Swapping side chains on a nanobody against a Siphonobacter monooxygenase

The target is an antibiotic biosynthesis monooxygenase from Siphonobacter: MYPSMNSSDESHLIITIQSKPEHQTQIRELLLAQVDPIRREAGCLYYNLFQPTEDLHTFIILTGWATKEALDVHQSQPQAIRVVGQLTPLLARPIQSLSTRRLSENPV

The starting nanobody, numbered sequentially along the chain, is: QVQLVESGGGLVQAGGSLRLSCAASGFLFGFYAMGWYRQAPGKEREFVAAIRKIDGSTYYADSVKGRFTISRDNAKNTVYLQMNSLKPEDTAVYYCAVMASAEGEELKRADYWGQGTQVTVSS

In silico complex, binder last:
Amino acid sequence: MYPSMNSSDESHLIITIQSKPEHQTQIRELLLAQVDPIRREAGCLYYNLFQPTEDLHTFIILTGWATKEALDVHQSQPQAIRVVGQLTPLLARPIQSLSTRRLSENPV
Amino acid sequence: QVQLVESGGGLVQAGGSLRLSCAASGFLFGFYAMGWYRQAPGKEREFVAAIRKIDGSTYYADSVKGRFTISRDNAKNTVYLQMNSLKPEDTAVYYCAVMASAEGEELKRADYWGQGTQVTVSS
């Protein structure tokens, strides 16, 4: 038996979205609306939205995908493209991303 | 952090060719239209070319149509500008840019620029 694929097949991202000051409520609503649909996409391991407690104009997404292909499919979805298009004029800068590798095992 | 690093500039004779590259990192490259701008001494920065993310459609300033080709390699997060039949009036600092939305007027507006690469075309 081959063991399960290890975390090297996975794709994990830290995404930072920085709002123009006057648009934070609109962005918050747009991002919250995407959470449940994205979590149901094939290969989505997690998709969690955060806001720094002392910076209400920043939104942080921690997301993991079972394979790079699954992430690529997600990023090619018409809805994903449309949401980024809706966000772009409301942002202070382009959506930042950092690719990461999972080092620890999941507790469950 | 968004990083755009241009390379490939230099000195070339009129009629010659150069290929510019722009290495991009720190943002969701696949979701953004990318472009090139240039600025000659004493002039305003001007649009040169753009390439959309979704369908790869391209747009060019009239002064470069037929001579310049923009392309992108999403696997390498890189944008290229192939410049052929260069003229002395193409002399400028060339900037890679992250474009705003790919729609309408926003296609011509850039949110981030690199440091630029000098292109000098001698007669």

All structures here, and all verdicts on whether a swap helps binding, are computed rather than measured.

The first design, Phe31Leu/Tyr32Lys/Val98Leu, is a predicted loss against the starting nanobody. Originally, binder Phe31 in CDR1 rests against the target's helical residues Gln75, Ala80, Ile81 and Val84. Binder Tyr32 and Val98 cover target Pro94, and the tyrosine also hydrogen bonds to the backbone of target Ile95. The variant cannot be placed reliably, so its contacts are unknown, but giving up both aromatic rings plausibly weakens the fit to this greasy surface.

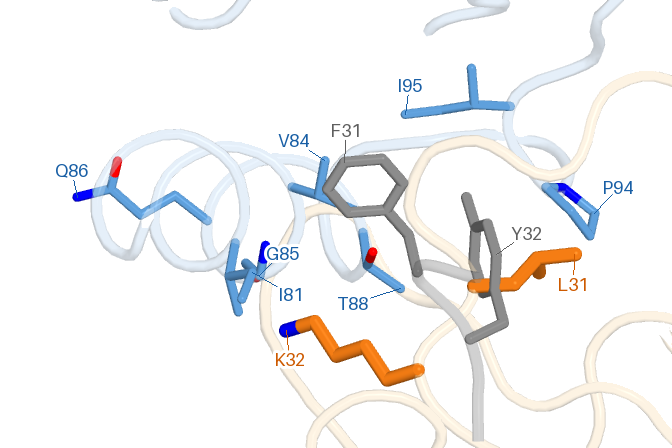
Tyr32Lys and Phe31Leu laid onto the earlier pose near target Ile81, Val84, Pro94 and Ile95, with old side chains gray, new ones orange and target residues blue. Only one of the repeated predictions is pictured each time, with dashes for its possible hydrogen bonds; the text goes by what most predictions agree on, which may be fewer bonds.

Ser101Val/Glu106Pro/Tyr112Leu, all in CDR3, also comes out behind in the prediction. Binder Tyr112 lies against target Arg93 and Pro94 and hydrogen bonds to the arginine, whereas Ser101 only grazes target Thr88 and Glu106 has no lasting contact. No dependable pose emerges. Leucine cannot make that hydrogen bond, though a proline in the loop could also be responsible.

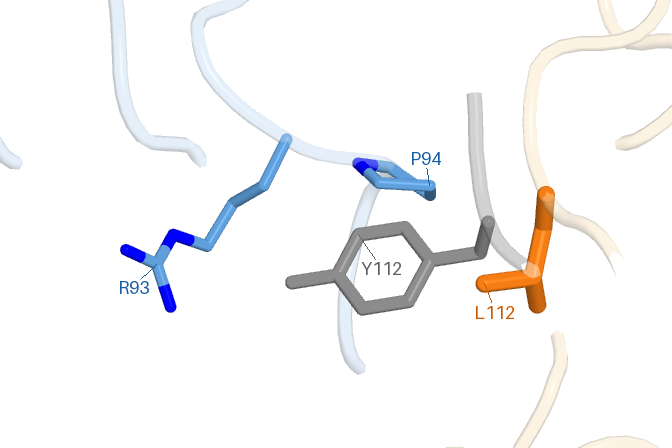
Tyr112Leu beside target Arg93 and Pro94.

Phe31Trp/Tyr32Pro is expected to reduce affinity, and its placement is uncertain too. Tryptophan asks the target helix to accommodate a larger ring. Proline removes the side chain that reaches target Pro94 and Ile95, and it constrains the CDR1 backbone. Either could account for the result.

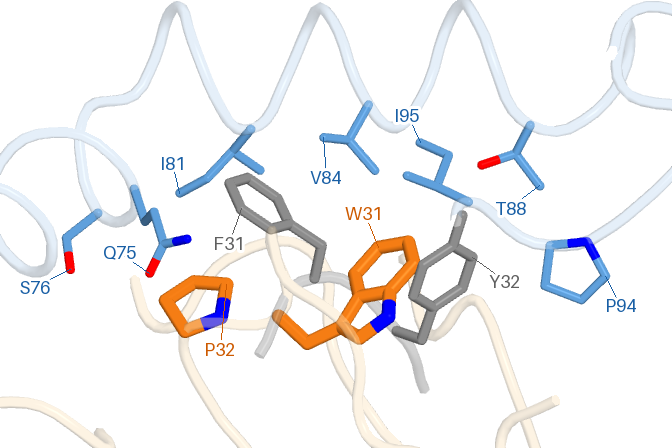
Phe31Trp and Tyr32Pro with target Gln75, Ile81, Val84, Pro94 and Ile95.

Tyr32Asn on its own underperforms in silico, so this time the cost belongs to one binder position. There is no trustworthy pose to inspect, but asparagine is probably too short and polar to replace a ring that covers target Pro94 while reaching the Ile95 backbone.

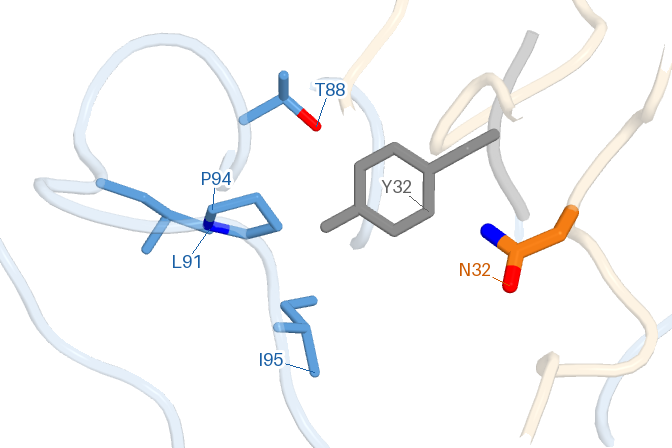
Tyr32Asn near target Thr88, Leu91, Pro94 and Ile95.

With Ala33Ser/Ile54Gly/Glu106Asp, predicted binding is essentially unchanged, and the starting nanobody remains the incumbent. Of these binder residues, only Ile54 in CDR2 has a steady contact, with target Ile81. Glycine has no side chain to offer there, which hints that the contact is dispensable, although the variant's pose is too uncertain to confirm it.

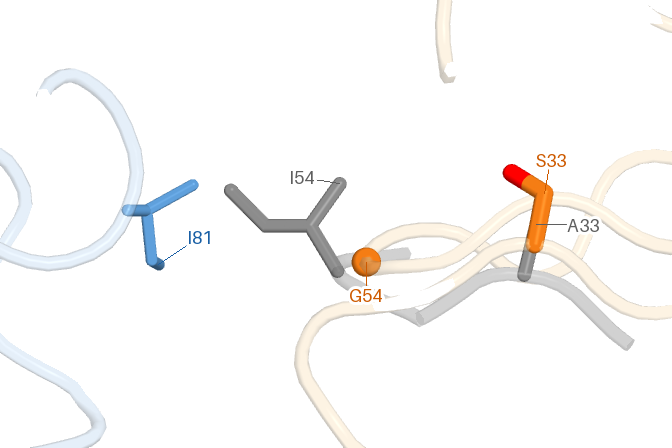
Ile54Gly and Ala33Ser, with target Ile81.

Phe31His/Asp111Glu is a predicted loss. Histidine puts a smaller, more polar ring where binder Phe31 meets target Ala80, Ile81 and Val84, and glutamate lengthens a CDR3 residue that sits against target Pro94. A poorer match to the hydrophobic helix face is a reasonable guess, but the model settles on no clear pose and the swaps cannot be separated.

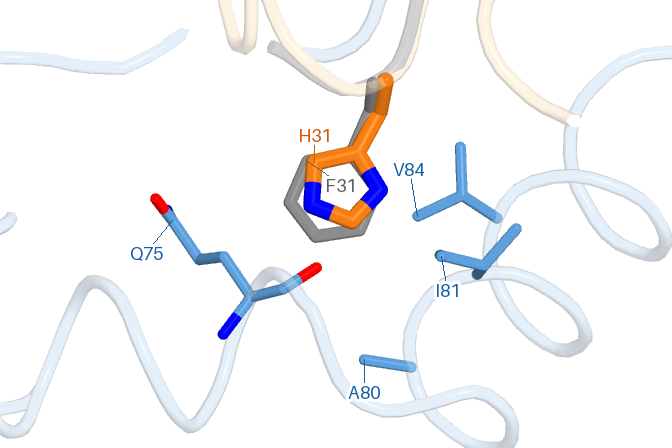
Phe31His with target Gln75, Ala80, Ile81 and Val84.

Gly30Arg is expected to enhance affinity and becomes the incumbent. The binder's CDR1 glycine makes no sustained contact, whereas the arginine forms a salt bridge with target Asp72, lies along Gln75 and hydrogen bonds to Ser76. Its length and positive charge appear well suited to this polar, acidic patch on the helix. That evidently outweighs the loss of the contact between binder Val2 and target Pro94.

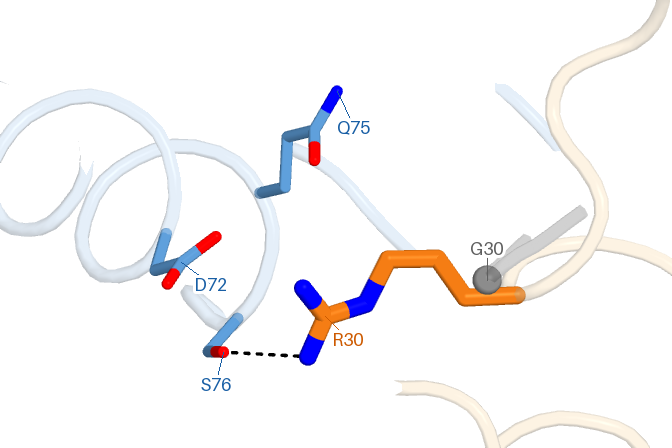
Gly30Arg with target Asp72, Gln75 and Ser76.

Ala33Ser/Ile54Leu/Ala100Met comes out ahead in the prediction, and all three swaps are carried forward. In the binder's CDR3, Ala100 only brushes target Thr88, but methionine fits against Thr88, Leu91, Arg93 and Pro94. A long, flexible, nonpolar side chain suits this surface between helix and loop, making it the likeliest contributor, though it is not tested alone. Binder Ser33 stays off the target, Leu54 keeps the contact with target Ile81, and Val2 returns to target Pro94.

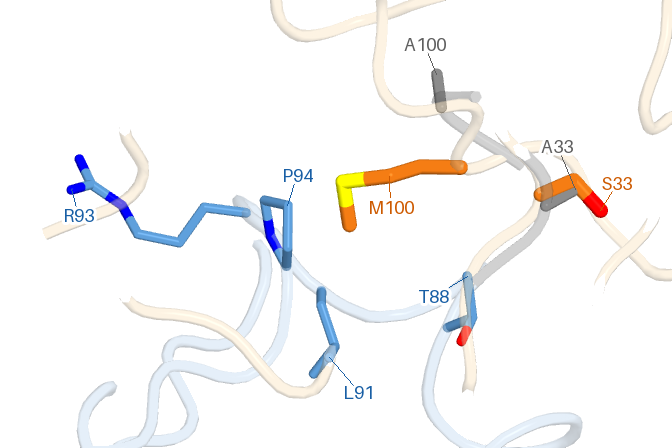
Ala100Met and Ala33Ser, with target Thr88, Leu91, Arg93 and Pro94.

Leu28Phe/Tyr32Leu/Tyr112Gln gives a large predicted loss. In the incumbent, binder Leu28 in CDR1 nestles against target Ile95 and Ser97 and makes a backbone hydrogen bond with Ile95. Binder Tyr32 contacts target Thr88, Pro94 and Ile95, while Tyr112 leans on Arg93 and Pro94. The variant has no reliable pose, perhaps because so much of the grip on this stretch is altered at once.

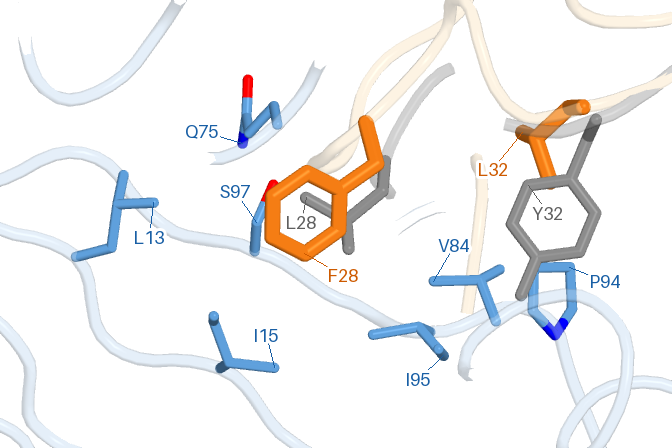
Leu28Phe and Tyr32Leu laid onto the earlier pose near target Ile15, Pro94, Ile95 and Ser97.

Met99Ile/Tyr112Glu outperforms the incumbent in silico and replaces it. Binder residue 99 has no steady target contact before or after. At binder position 112, the ring lying against target Arg93 and Pro94 gives way to a carboxylate that forms a salt bridge with Arg93. Charge pairing is the natural explanation, although Ile99 could help indirectly by shaping CDR3.

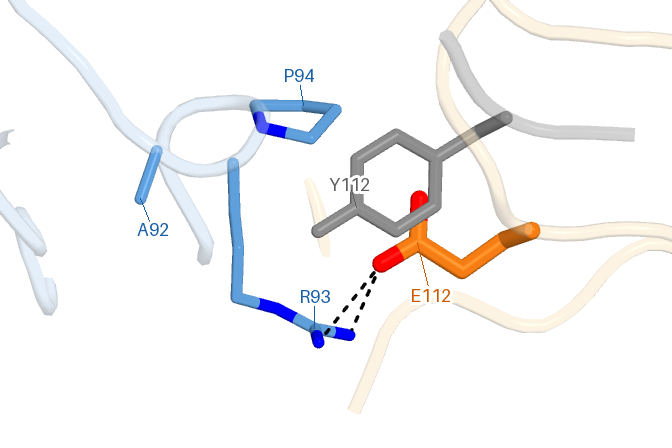
Tyr112Glu with target Ala92, Arg93 and Pro94.

Predicted binding is reduced by Met34Leu/Glu112Tyr. The restored binder tyrosine settles against target Arg93 and Pro94 again, and the salt bridge is gone. Binder residue 34 does not engage the target in either form. This supports a preference for acid opposite Arg93, with the caveat that Leu34 might affect the nanobody's own core.

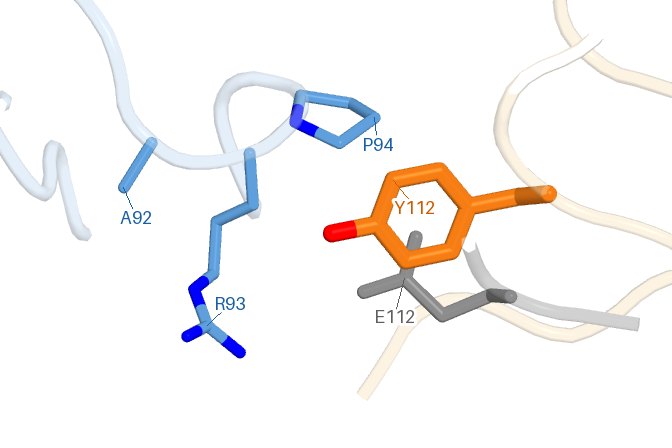
Glu112Tyr with target Ala92, Arg93 and Pro94.

Gly26Asn/Leu28Phe falls behind in the prediction. Binder Asn26 keeps the glycine's backbone hydrogen bond with target Ser97. Binder Phe28 keeps the leucine's contacts with target Ile95 and Ser97, and even reaches Ile15. The contacts do not explain the loss, and they show that touching more of the target need not mean a better fit.

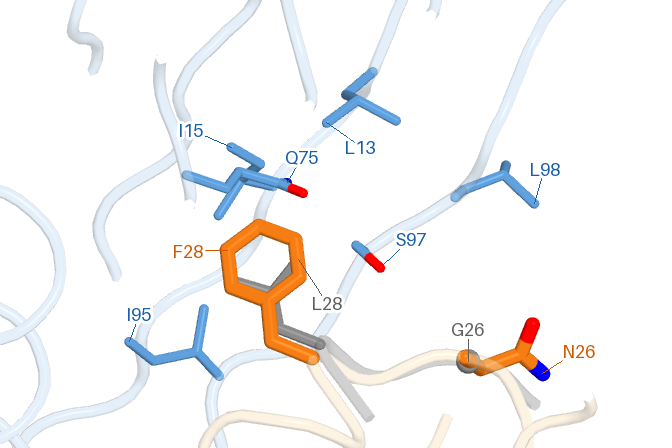
Leu28Phe and Gly26Asn with target Ile15, Ile95, Ser97 and Leu98.

For Leu54Ile/Val98Thr, the result is a predicted loss. Binder residue 54 meets target Ile81 as either isomer, but Thr98 only skims target Pro94, where valine sits snugly. Threonine has much the same shape with a hydroxyl in place of a methyl, so the likelier problem is added polarity against the nonpolar proline ring.

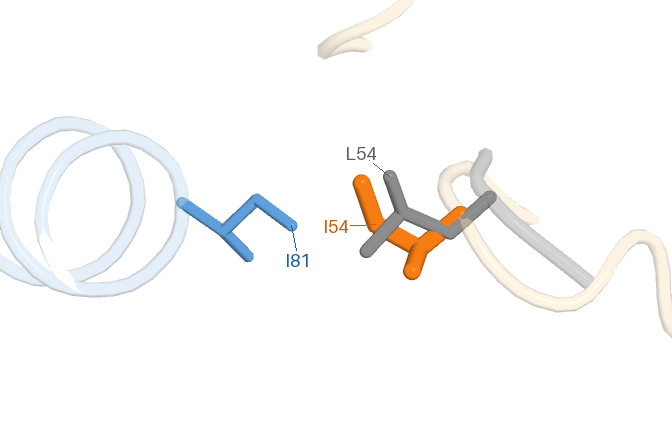
Leu54Ile beside target Ile81.

Ala102Glu/Lys108Ser/Glu112Tyr underperforms in silico. The binder's salt bridge with target Arg93 disappears, and this time Tyr112 finds no stable contact to replace it. Binder Glu102 makes only a glancing approach to target Pro89, and residue 108 stays clear of the target. Both designs that restore the tyrosine therefore lose ground, which points to Glu112 without isolating it.

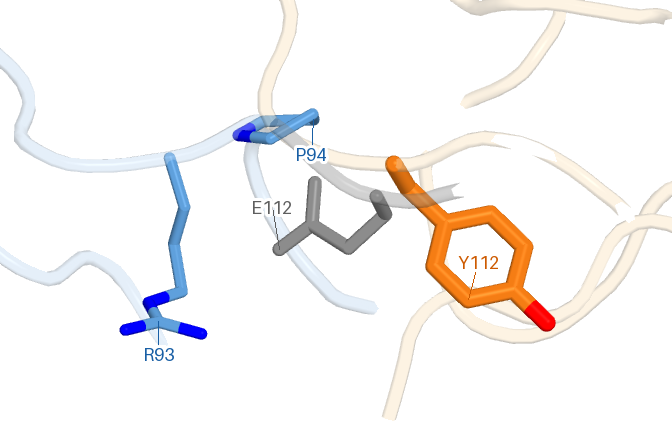
Glu112Tyr with target Arg93 and Pro94.

Leu28Ile/Tyr32Phe/Leu54Arg leaves predicted binding about level, so the incumbent stays. Binder Ile28 preserves the leucine's contacts and adds target Ile15, while Arg54 still lies against target Ile81. Binder Phe32 gives up the hydrogen bond to the target's Ile95 backbone but spreads over Thr88, Leu91, Pro94 and Ile95, suggesting that the ring matters more than the hydroxyl.

Other changes may offset one another. Binder Phe31 loses target Ile81, Val2 gains target Gln96, and Arg109 hydrogen bonds to the target's Leu91 backbone while coming close to the like charge of target Lys20.

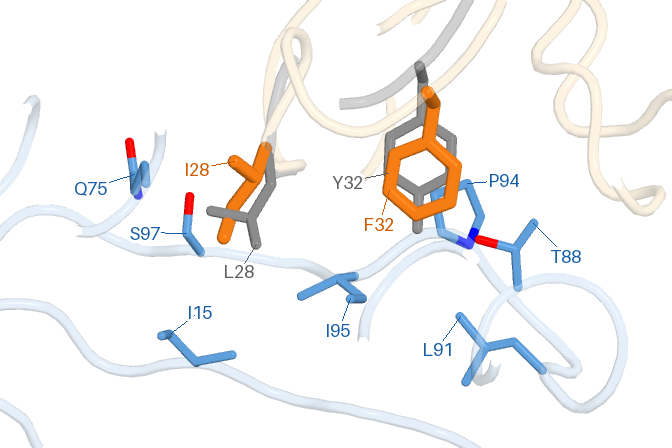
Tyr32Phe and Leu28Ile with target Ile15, Thr88, Leu91, Pro94, Ile95 and Ser97.

Gly26Asn alone makes no real difference in the prediction and is not kept. The binder's hydrogen bond to target Ser97 runs from backbone to backbone, so either residue can supply it. By inference, the earlier Gly26Asn/Leu28Phe loss comes mainly from the phenylalanine, which may be too bulky or rigid for a spot that accepts leucine and isoleucine.

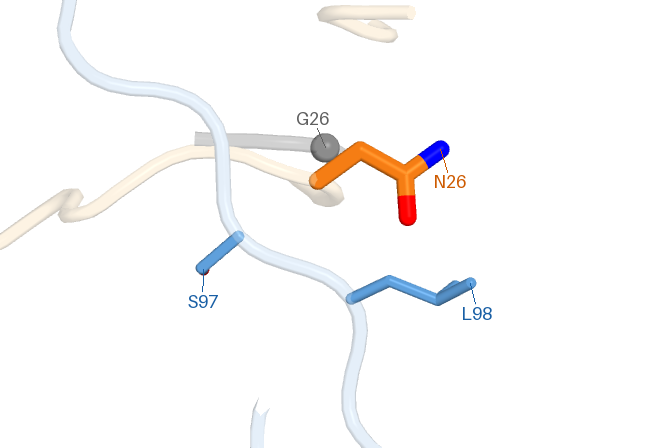
Gly26Asn beside target Ser97 and Leu98.

Gly26Asn/Lys53Pro/Ser101Gly is a predicted gain and takes over as the incumbent. Binder Asn26 holds the same backbone bond with target Ser97, and neither residue 53 in CDR2 nor residue 101 in CDR3 has a steady target contact before or after. Elsewhere, binder Tyr32 gains a hydrogen bond to target Thr88, Phe27 leaves target Pro94, and Arg30 loses a hydrogen bond to target Gln75. Since Gly26Asn alone is neutral, the proline or glycine may help by adjusting loop shape, but the contacts offer no clear explanation.

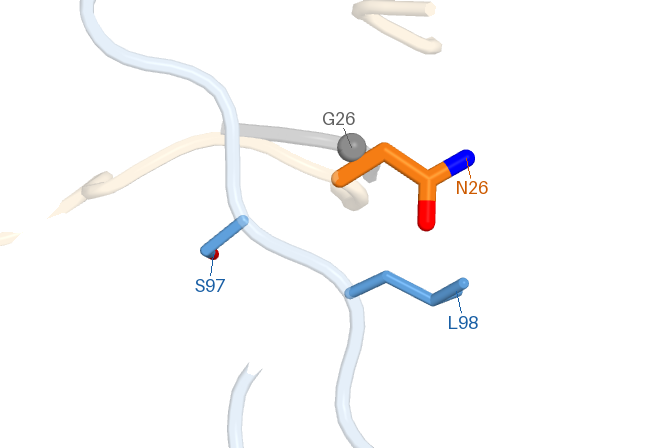
Gly26Asn with target Ser97 and Leu98.

That design is the best overall, with a confidently modelled interface and predicted binding far better than at the start. It carries Gly26Asn/Gly30Arg/Ala33Ser/Lys53Pro/Ile54Leu/Met99Ile/Ala100Met/Ser101Gly/Tyr112Glu, and its sequence is: QVQLVESGGGLVQAGGSLRLSCAASNFLFRFYSMGWYRQAPGKEREFVAAIRPLDGSTYYADSVKGRFTISRDNAKNTVYLQMNSLKPEDTAVYYCAVIMGAEGEELKRADEWGQGTQVTVSS

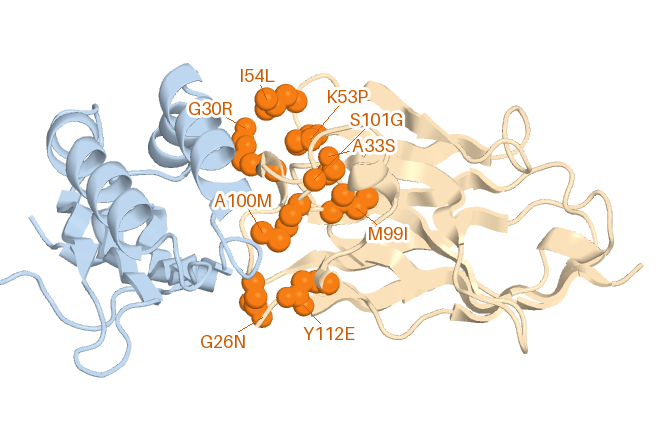
The whole final complex, with the target pale blue, the binder pale orange and the side chains that differ from the start as orange spheres.

For this target, the predictions favor a hydrophobic center with a charge pair on either side. The center wants an aromatic ring at binder position 32 over target Thr88, Pro94 and Ile95, a small nonpolar residue such as Val98 against Pro94, and a long nonpolar one such as Met100 reaching Thr88 and Leu91. Binder Phe31 covers target Gln75, Ile81 and Val84, and every design replacing it fares worse, though always with other swaps present. Binder residues 26 to 28 hold target Ile95 and Ser97 through backbone hydrogen bonds, with leucine or isoleucine suiting position 28.

For the charges, the predictions favor arginine at binder position 30 facing target Asp72, the one gain traced to a single swap, and glutamate at 112 facing target Arg93. Binder positions 26 and 54 look more forgiving. The things to avoid are losing the ring at 32 and, less certainly, putting an aromatic at 28, adding polarity at 98 or giving up the acid at 112.